Researcher: The target is a putative methylated DNA-protein cysteine methyltransferase from Gammaproteobacteria.

Target sequence: MNDSQKIYQVLHSIPKGRLCSYGEVAKLAGLPGKARWVGKLLSQLPADSKLPWFRVINAQGKISFPPGSESHSRQLNHLIEEGSADHQGKILWRECRWC

Starting nanobody, numbered sequentially along its chain: QVQLVESGGGLVQAGGSLRLACIASGRTDSLFYYAWFRQAPGKEREFVAAIIWVTGVAYYGESVKGRFTISRDNAKNTVYLQMNRLKPEDTAVYFCAAASRVVDNFYDPSNYDFWGQGTQVTVSS

Structure prediction before any mutation:
């Protein structure tokens, strides 16, 4: 597998309702220190991708898109639907970390 | 709880091969790394090999690189260590270990939360 395929395999493995940081995704792909590249790779996913990109957030437990942006709201809605954020939009980072 | 059970150890002549297996059971869904460590009498526990469960990416100690291969079988929840061209210096108790957290340092035993009881490998000249 090439490096991007390893990242995709890690993404696919994050269970529904669980969360992972960009740095942890990179480490599980055997690419420690490549958190920014993970973020870039996820931003390049096709609009119809079935990979659960939305389960990846920053190490502070926050969505990386600007608050109030459409992208932020879209990702947050995925997390609410899966139960990794509550109905008020609080991300349940400590409770839902996969790794 | 997690249980790790090693098998496949035994007596073998130098130059021979053995295949160790480590079967994981219990709550294994959060185990991210598996490793083999070994300990000879009077020596410290030595890192042998590690595998990232999700991706199969493997790492090896210098003394075994090129001779040993770590692998996994997802369906059987099993990690293997294929040991080729065995030397008397490979004689040790081999332990399977697993980590439930993502770490940078695979060769530090303190990063592994679960340990098997070990299997003896004896390489005679």
């Amino acid at each position: 597998m090439n490096d991007s395929q390893k990242i995709y395999q890690v993404l696919h493995s994050i269970p529904k309702g669980r969360l992972c940081s960009y740095g942890e995704v990179a480490k599980l792909a055997g690419l420690p220190g490549k958190a920014r590249w993970v973020g870039k790779l996820l931003s390049q996913l096709p609009a119809d991708s079935k990979l659960p990109w939305f389960r990846v957030i920053n190490a502070q437990g926050k969505i990386s898109f600007p608050p109030g942006s459409e992208s932020h709201s879209r990702q947050l809605n995925h997390l609410i639907e899966e139960g990794s954020a509550d109905h008020q939009g609080k991300i349940l980072w400590r409770e839902c970390r996969w790794c | 709880q997690v249980q790790l059970v090693e098998s496949g150890g035994g007596l073998v002549q130098a130059g021979g091969s053995l295949r160790l297996a480590c079967i994981a059971s219990g709550r294994t869904d959060s185990l991210f790394y598996y490793a083999w460590f070994r300990q000879a009498p009077g020596k410290e526990r030595e890192f042998v090999a590690a595998i990232i469960w999700v991706t199969g990416v493997a790492y090896y100690g210098e003394s075994v690189k090129g001779r040993f291969t770590i692998s996994r079988d997802n369906a059987k929840n099993t990690v293997y260590l294929q040991m080729n061209r065995l030397k008397p210096e490979d004689t040790a108790v081999y332990f399977c270990a697993a980590a439930s957290r993502v770490v940078d340092n695979f060769y530090d035993p303190s990063n592994y939360d679960f340990w098997g009881q070990g299997t003896q490998v004896t390489v005679s000249s």

Modeller: All structures, and the effects of every sequence change, are computed predictions rather than measurements.

Researcher: The starting nanobody is our template. What happens with I to T at position 52 and V to L at position 57, both in CDR2?

Modeller: The mutant is predicted to bind much more weakly. In the template, I52 rests against the target's L28, and V57 against its K6 and G30. Threonine may weaken a hydrophobic contact, or leucine may crowd its neighbours, but the mutant has no reliable placement to inspect.

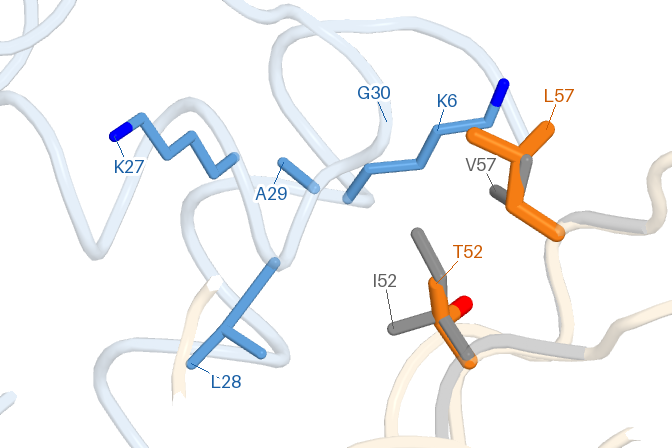
Mutations at 52 and 57 overlaid on the template's pose near target K6, L28 and G30, with old side chains gray, new ones orange and target residues blue. Throughout, dashed lines are the polar contacts of just the one model drawn; a bond that most other predictions lack is treated as absent in the text.

Researcher: And in CDR1, D to K at position 29 with F to M at position 32?

Modeller: Predicted binding is about unchanged, so the template stays. Position 29 only grazes the target's W98 with either charge. M32 meets the same target residues as F32, namely L28, W98 and C99, suggesting that a flexible hydrophobic chain can replace the ring. Elsewhere, the binder's V54 loses contact with target S13.

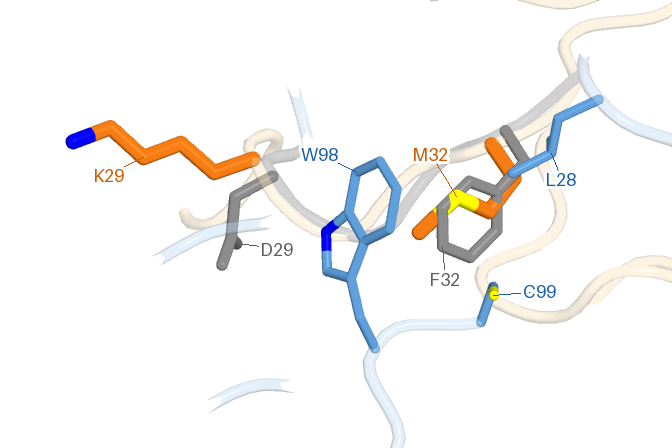
K29 and M32 with target L28, W98 and C99.

Researcher: What about Y to L at position 33, in CDR1, and T to A at position 55, in CDR2?

Modeller: That pair is predicted to impair binding severely. Y33 only brushes target K27 and L28, while T55 lies against target K6 and hydrogen-bonds to the backbone of L28. Alanine gives up both bulk and hydroxyl, but with the mutant's position uncertain, either mutation could be responsible.

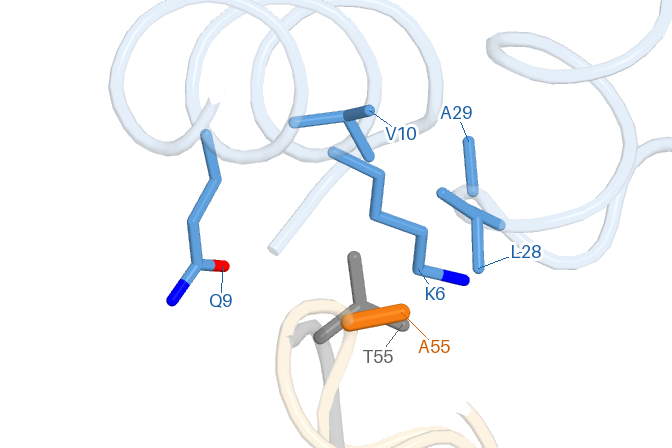
T to A at 55, overlaid on the template's pose near target K6 and L28.

Researcher: Suppose we take F to V at position 32 and V to Y at position 57.

Modeller: This mutant is predicted to bind far worse, and no dependable complex emerges. Valine may be too short to span target L28, W98 and C99 as F32 does. Tyrosine also brings a large ring to where V57 meets target K6 and G30.

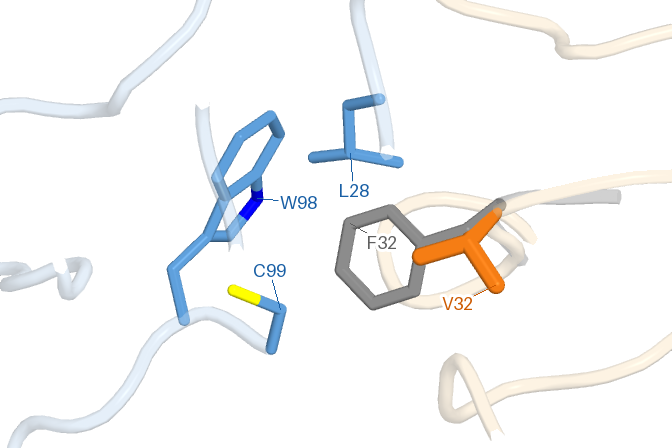
F to V at 32, overlaid on the template's pose beside target L28, W98 and C99.

Researcher: How does F to W at position 32 fare with R to Y at position 101, in CDR3?

Modeller: They are predicted to impair binding greatly, and the docking becomes uncertain. R101 has only a glancing contact with target C99. F32 is more closely engaged, so I suspect the larger tryptophan fits poorly between target L28 and W98, though this pair cannot establish that.

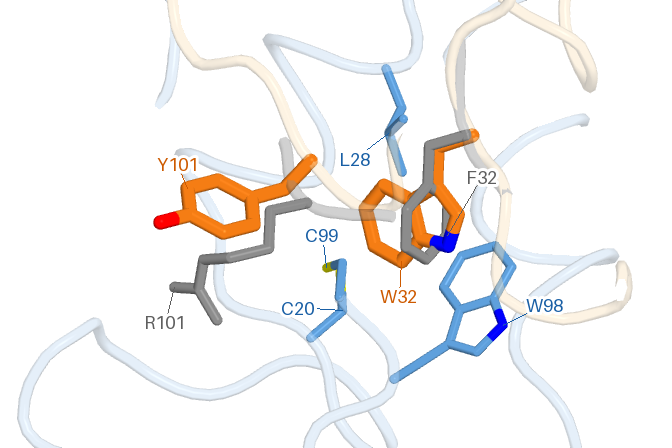
W32 and Y101 overlaid on the template's pose near target C20, L28, W98 and C99.

Researcher: What if F to V at position 32 comes with T to S at position 55?

Modeller: It is predicted to bind much more weakly, with no trustworthy arrangement. Serine keeps the hydroxyl that could bond to the target's L28 backbone, but lacks threonine's methyl group. Both mutations remove nonpolar surface from the interface, which may explain the loss.

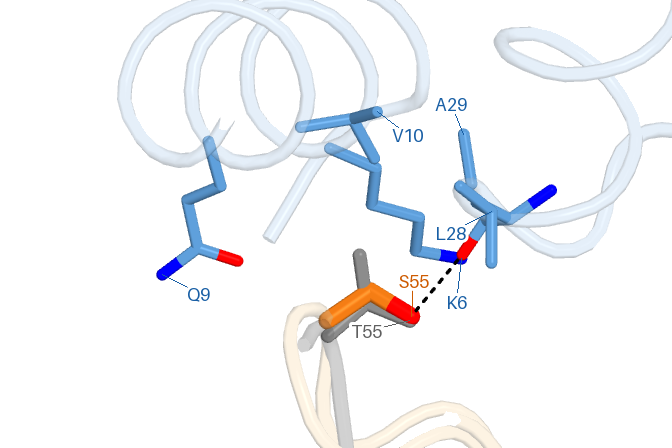
T to S at 55 with target K6, L28 and A29.

Researcher: Within CDR3, what about R to Y at position 101 and V to F at position 102?

Modeller: The mutant is predicted to bind far worse and cannot be placed with confidence. The template's V102 nestles against target K27, L28 and C99, where a ring may not fit. However, Y101 appears in both this mutant and an earlier weak one, so it remains a suspect too.

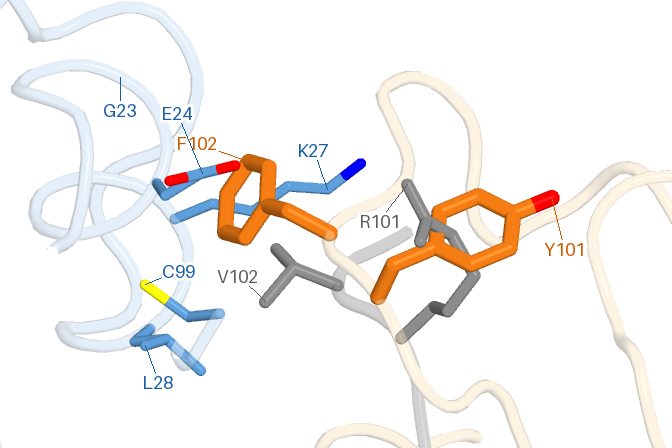
Y101 and F102 with target E24, K27, L28 and C99.

Researcher: And F to W at position 32 with S to R at position 100, in CDR3?

Modeller: Together they are predicted to impair binding sharply, leaving the orientation unresolved. S100 has no consistent target contact to lose, although arginine could disturb its loop. Crowding by W32 near target L28 and W98 is again plausible.

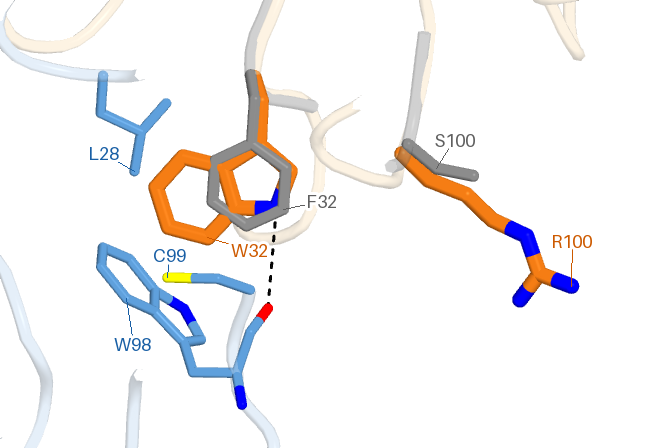
W32 and R100 with target L28, W98 and C99.

Researcher: What does F to W at position 32 do alongside D to N at position 104, in CDR3?

Modeller: This one is predicted to bind much worse, without a settled pose. D104 forms a salt bridge with target K27, which neutral asparagine cannot reproduce. But tryptophan at 32 now accompanies a large loss with three different partners, so the bridge's own value is unclear.

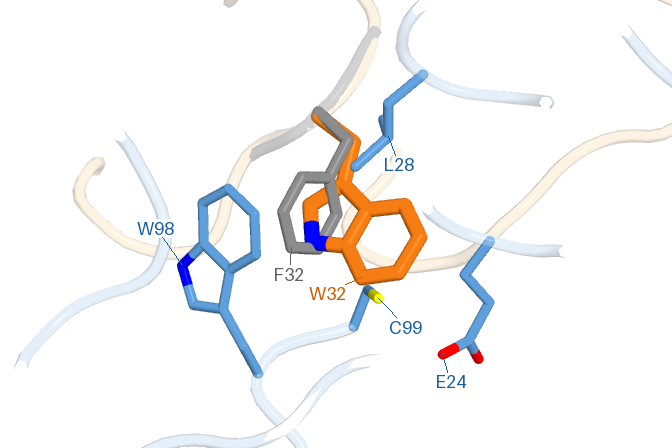
F to W at 32, overlaid on the template's pose near target E24, L28, W98 and C99.

Researcher: How about F to Y at position 32 and V to I at position 103, in CDR3?

Modeller: The mutant is predicted to bind far more weakly, and its placement is unreliable. V103 makes no lasting target contact. Tyrosine adds a hydroxyl to the ring lying against target L28, W98 and C99, and burying that group without a partner could be costly.

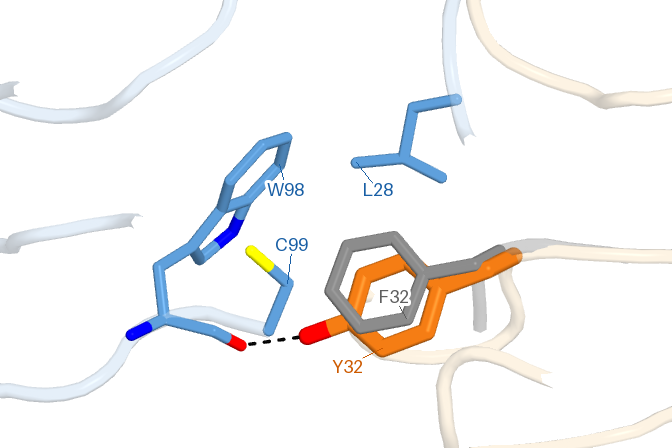
F to Y at 32 with target L28, W98 and C99.

Researcher: What comes of T to G at position 55 and V to L at position 102?

Modeller: They are predicted to impair binding heavily, with no convincing complex. Glycine removes the side chain that meets target K6 and can loosen CDR2. Leucine reaches further than V102 does against target K27, L28 and C99. Either could spoil the fit.

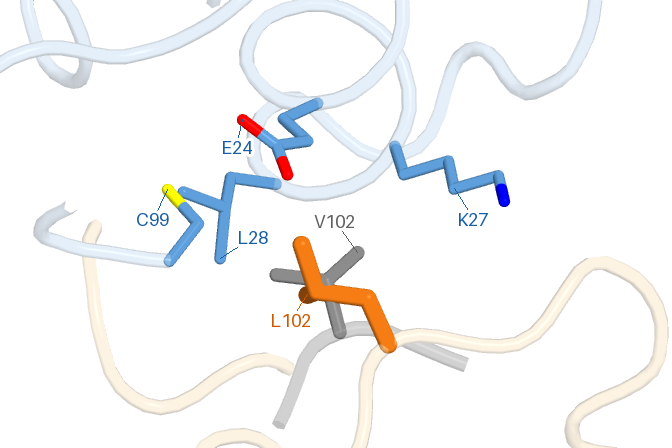
V to L at 102 with target E24, K27, L28 and C99.

Researcher: And I to K at position 52 with S to D at position 100?

Modeller: That mutant is predicted to bind much worse, and where it sits is uncertain. Lysine puts a charge where I52 makes hydrophobic contact with target L28, near the like-charged K27. That seems a poor match, though aspartate might also unsettle CDR3.

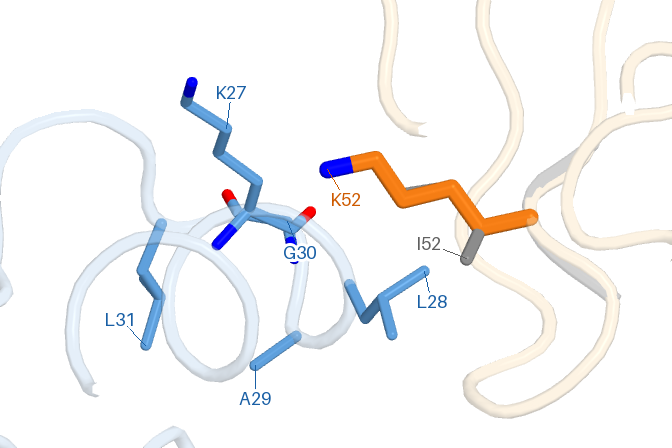
I to K at 52, overlaid on the template's pose near target K27, L28 and L31.

Researcher: What about S to R at position 30, in CDR1, and D to N at position 113, in CDR3?

Modeller: This mutant is predicted to bind more tightly and becomes the template. S30 has no steady contact, whereas R30 lies against target W98 and hydrogen-bonds to the backbone of R97 and W98. Arginine's reach and hydrogen-bond donors suit this loop, apparently despite the nearby positive charge of target R18. Position 113 makes no regular contact either way, so R30 is the likelier contributor, though it is not isolated.

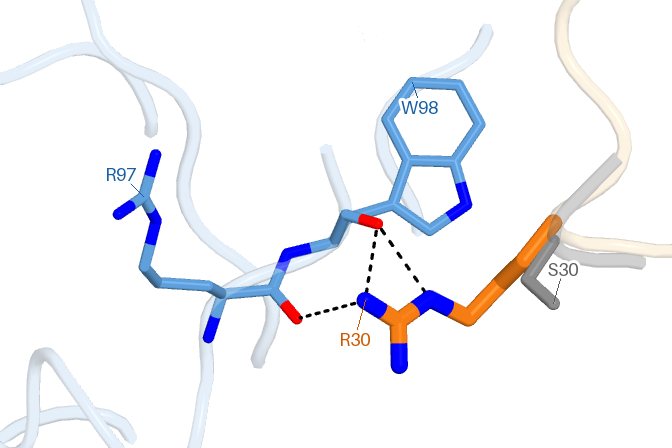
S to R at 30 with target R97 and W98.

Researcher: On that template, what do I to F at position 52 and V to I at position 54 do?

Modeller: They are predicted to impair binding greatly, and the pose is no longer dependable. In the template, I52 contacts target L28, while V54 sits against target Q9, V10 and S13, with a backbone hydrogen bond to Q9. Both replacements are hydrophobic but larger, so CDR2 may lack room for them.

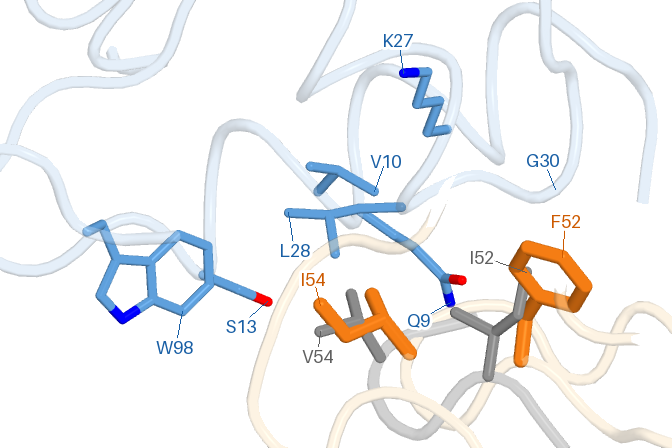
F52 and I54 with target Q9, V10, S13 and L28.

Researcher: And D to S at position 29 with T to V at position 55?

Modeller: The pair is predicted to improve binding, so both mutations enter the template. Position 29 still only skims target W98. Valine keeps threonine's branched shape but swaps its hydroxyl for a methyl, losing the bond to the target's L28 backbone, retaining contact with K6 and gaining A29. The binder's V57 also loses touch with target G30. Since alanine, serine and glycine at 55 all appear in weak mutants, filling this space may matter more than the hydrogen bond, although each comes with a second mutation.

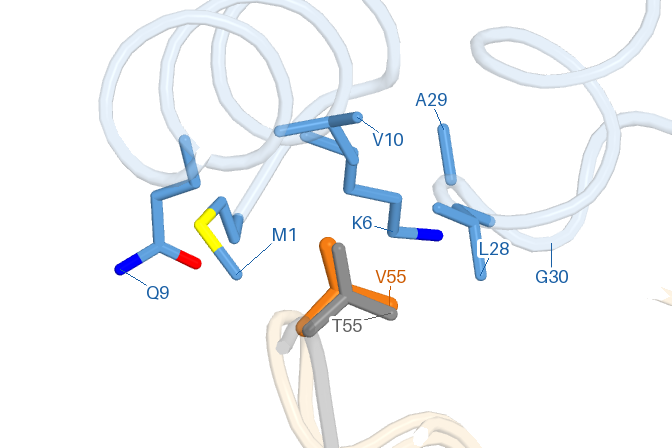
T to V at 55 with target K6, L28 and A29.

Researcher: What happens with V to I at position 103 and Y to W at position 112, both in CDR3?

Modeller: The mutant is predicted to bind better, and both are kept. Neither position has a stable target contact before or after, so contacts do not explain the gain. Because I103 is acceptable here, Y32 looks the likelier problem in their earlier pairing, albeit on a different template.

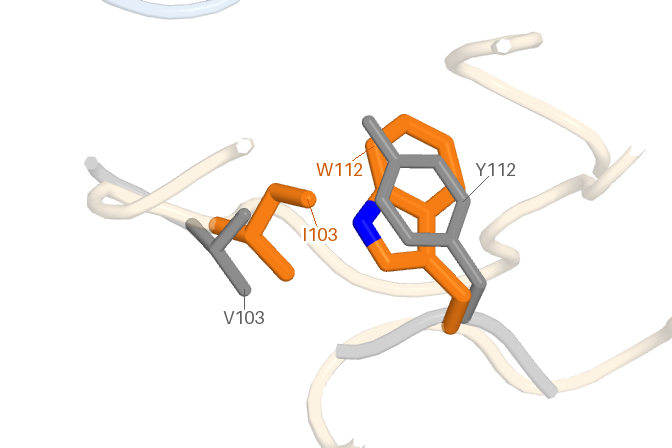
I103 and W112, with no target residue close enough to be drawn.

Researcher: Which design is best overall?

Modeller: That last mutant, carrying S29, R30, V55, I103, W112 and N113. It is predicted to bind far more tightly than the start, with a confidently modelled interface.

Its sequence: QVQLVESGGGLVQAGGSLRLACIASGRTSRLFYYAWFRQAPGKEREFVAAIIWVVGVAYYGESVKGRFTISRDNAKNTVYLQMNRLKPEDTAVYFCAAASRVIDNFYDPSNWNFWGQGTQVTVSS

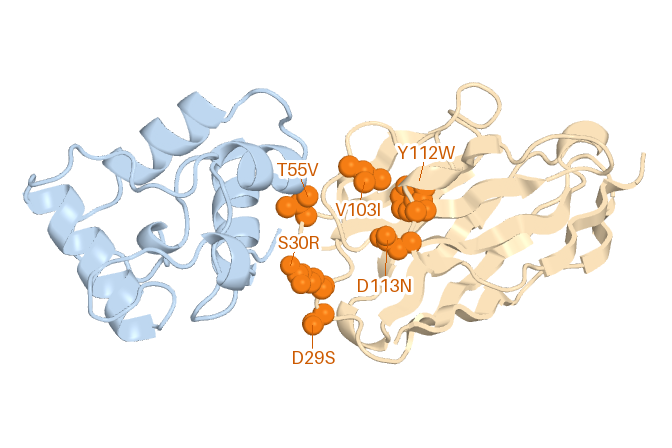
The final complex, with the target pale blue, the binder pale orange and the mutated side chains as orange spheres.

Researcher: What does this target want from a binder?

Modeller: The predictions favor a closely fitted hydrophobic cluster around target L28, formed by the binder's F32, Y33, I52 and V102. Position 32 also meets target W98 and C99, and suits phenylalanine or apparently methionine. Compact valines at 54, 55 and 57 cover target K6, Q9, V10, S13 and A29. Two charged residues complete the interface: R30 reaches the target's backbone at R97 and W98, and D104 pairs with its K27.

The predictions argue against valine, tyrosine or tryptophan at 32, polar or aromatic replacements at 52, shrinking 55, and enlarging 54, 57 or 102. Since all these mutations come in pairs, the warning about any one is an inference, best supported for tryptophan at 32.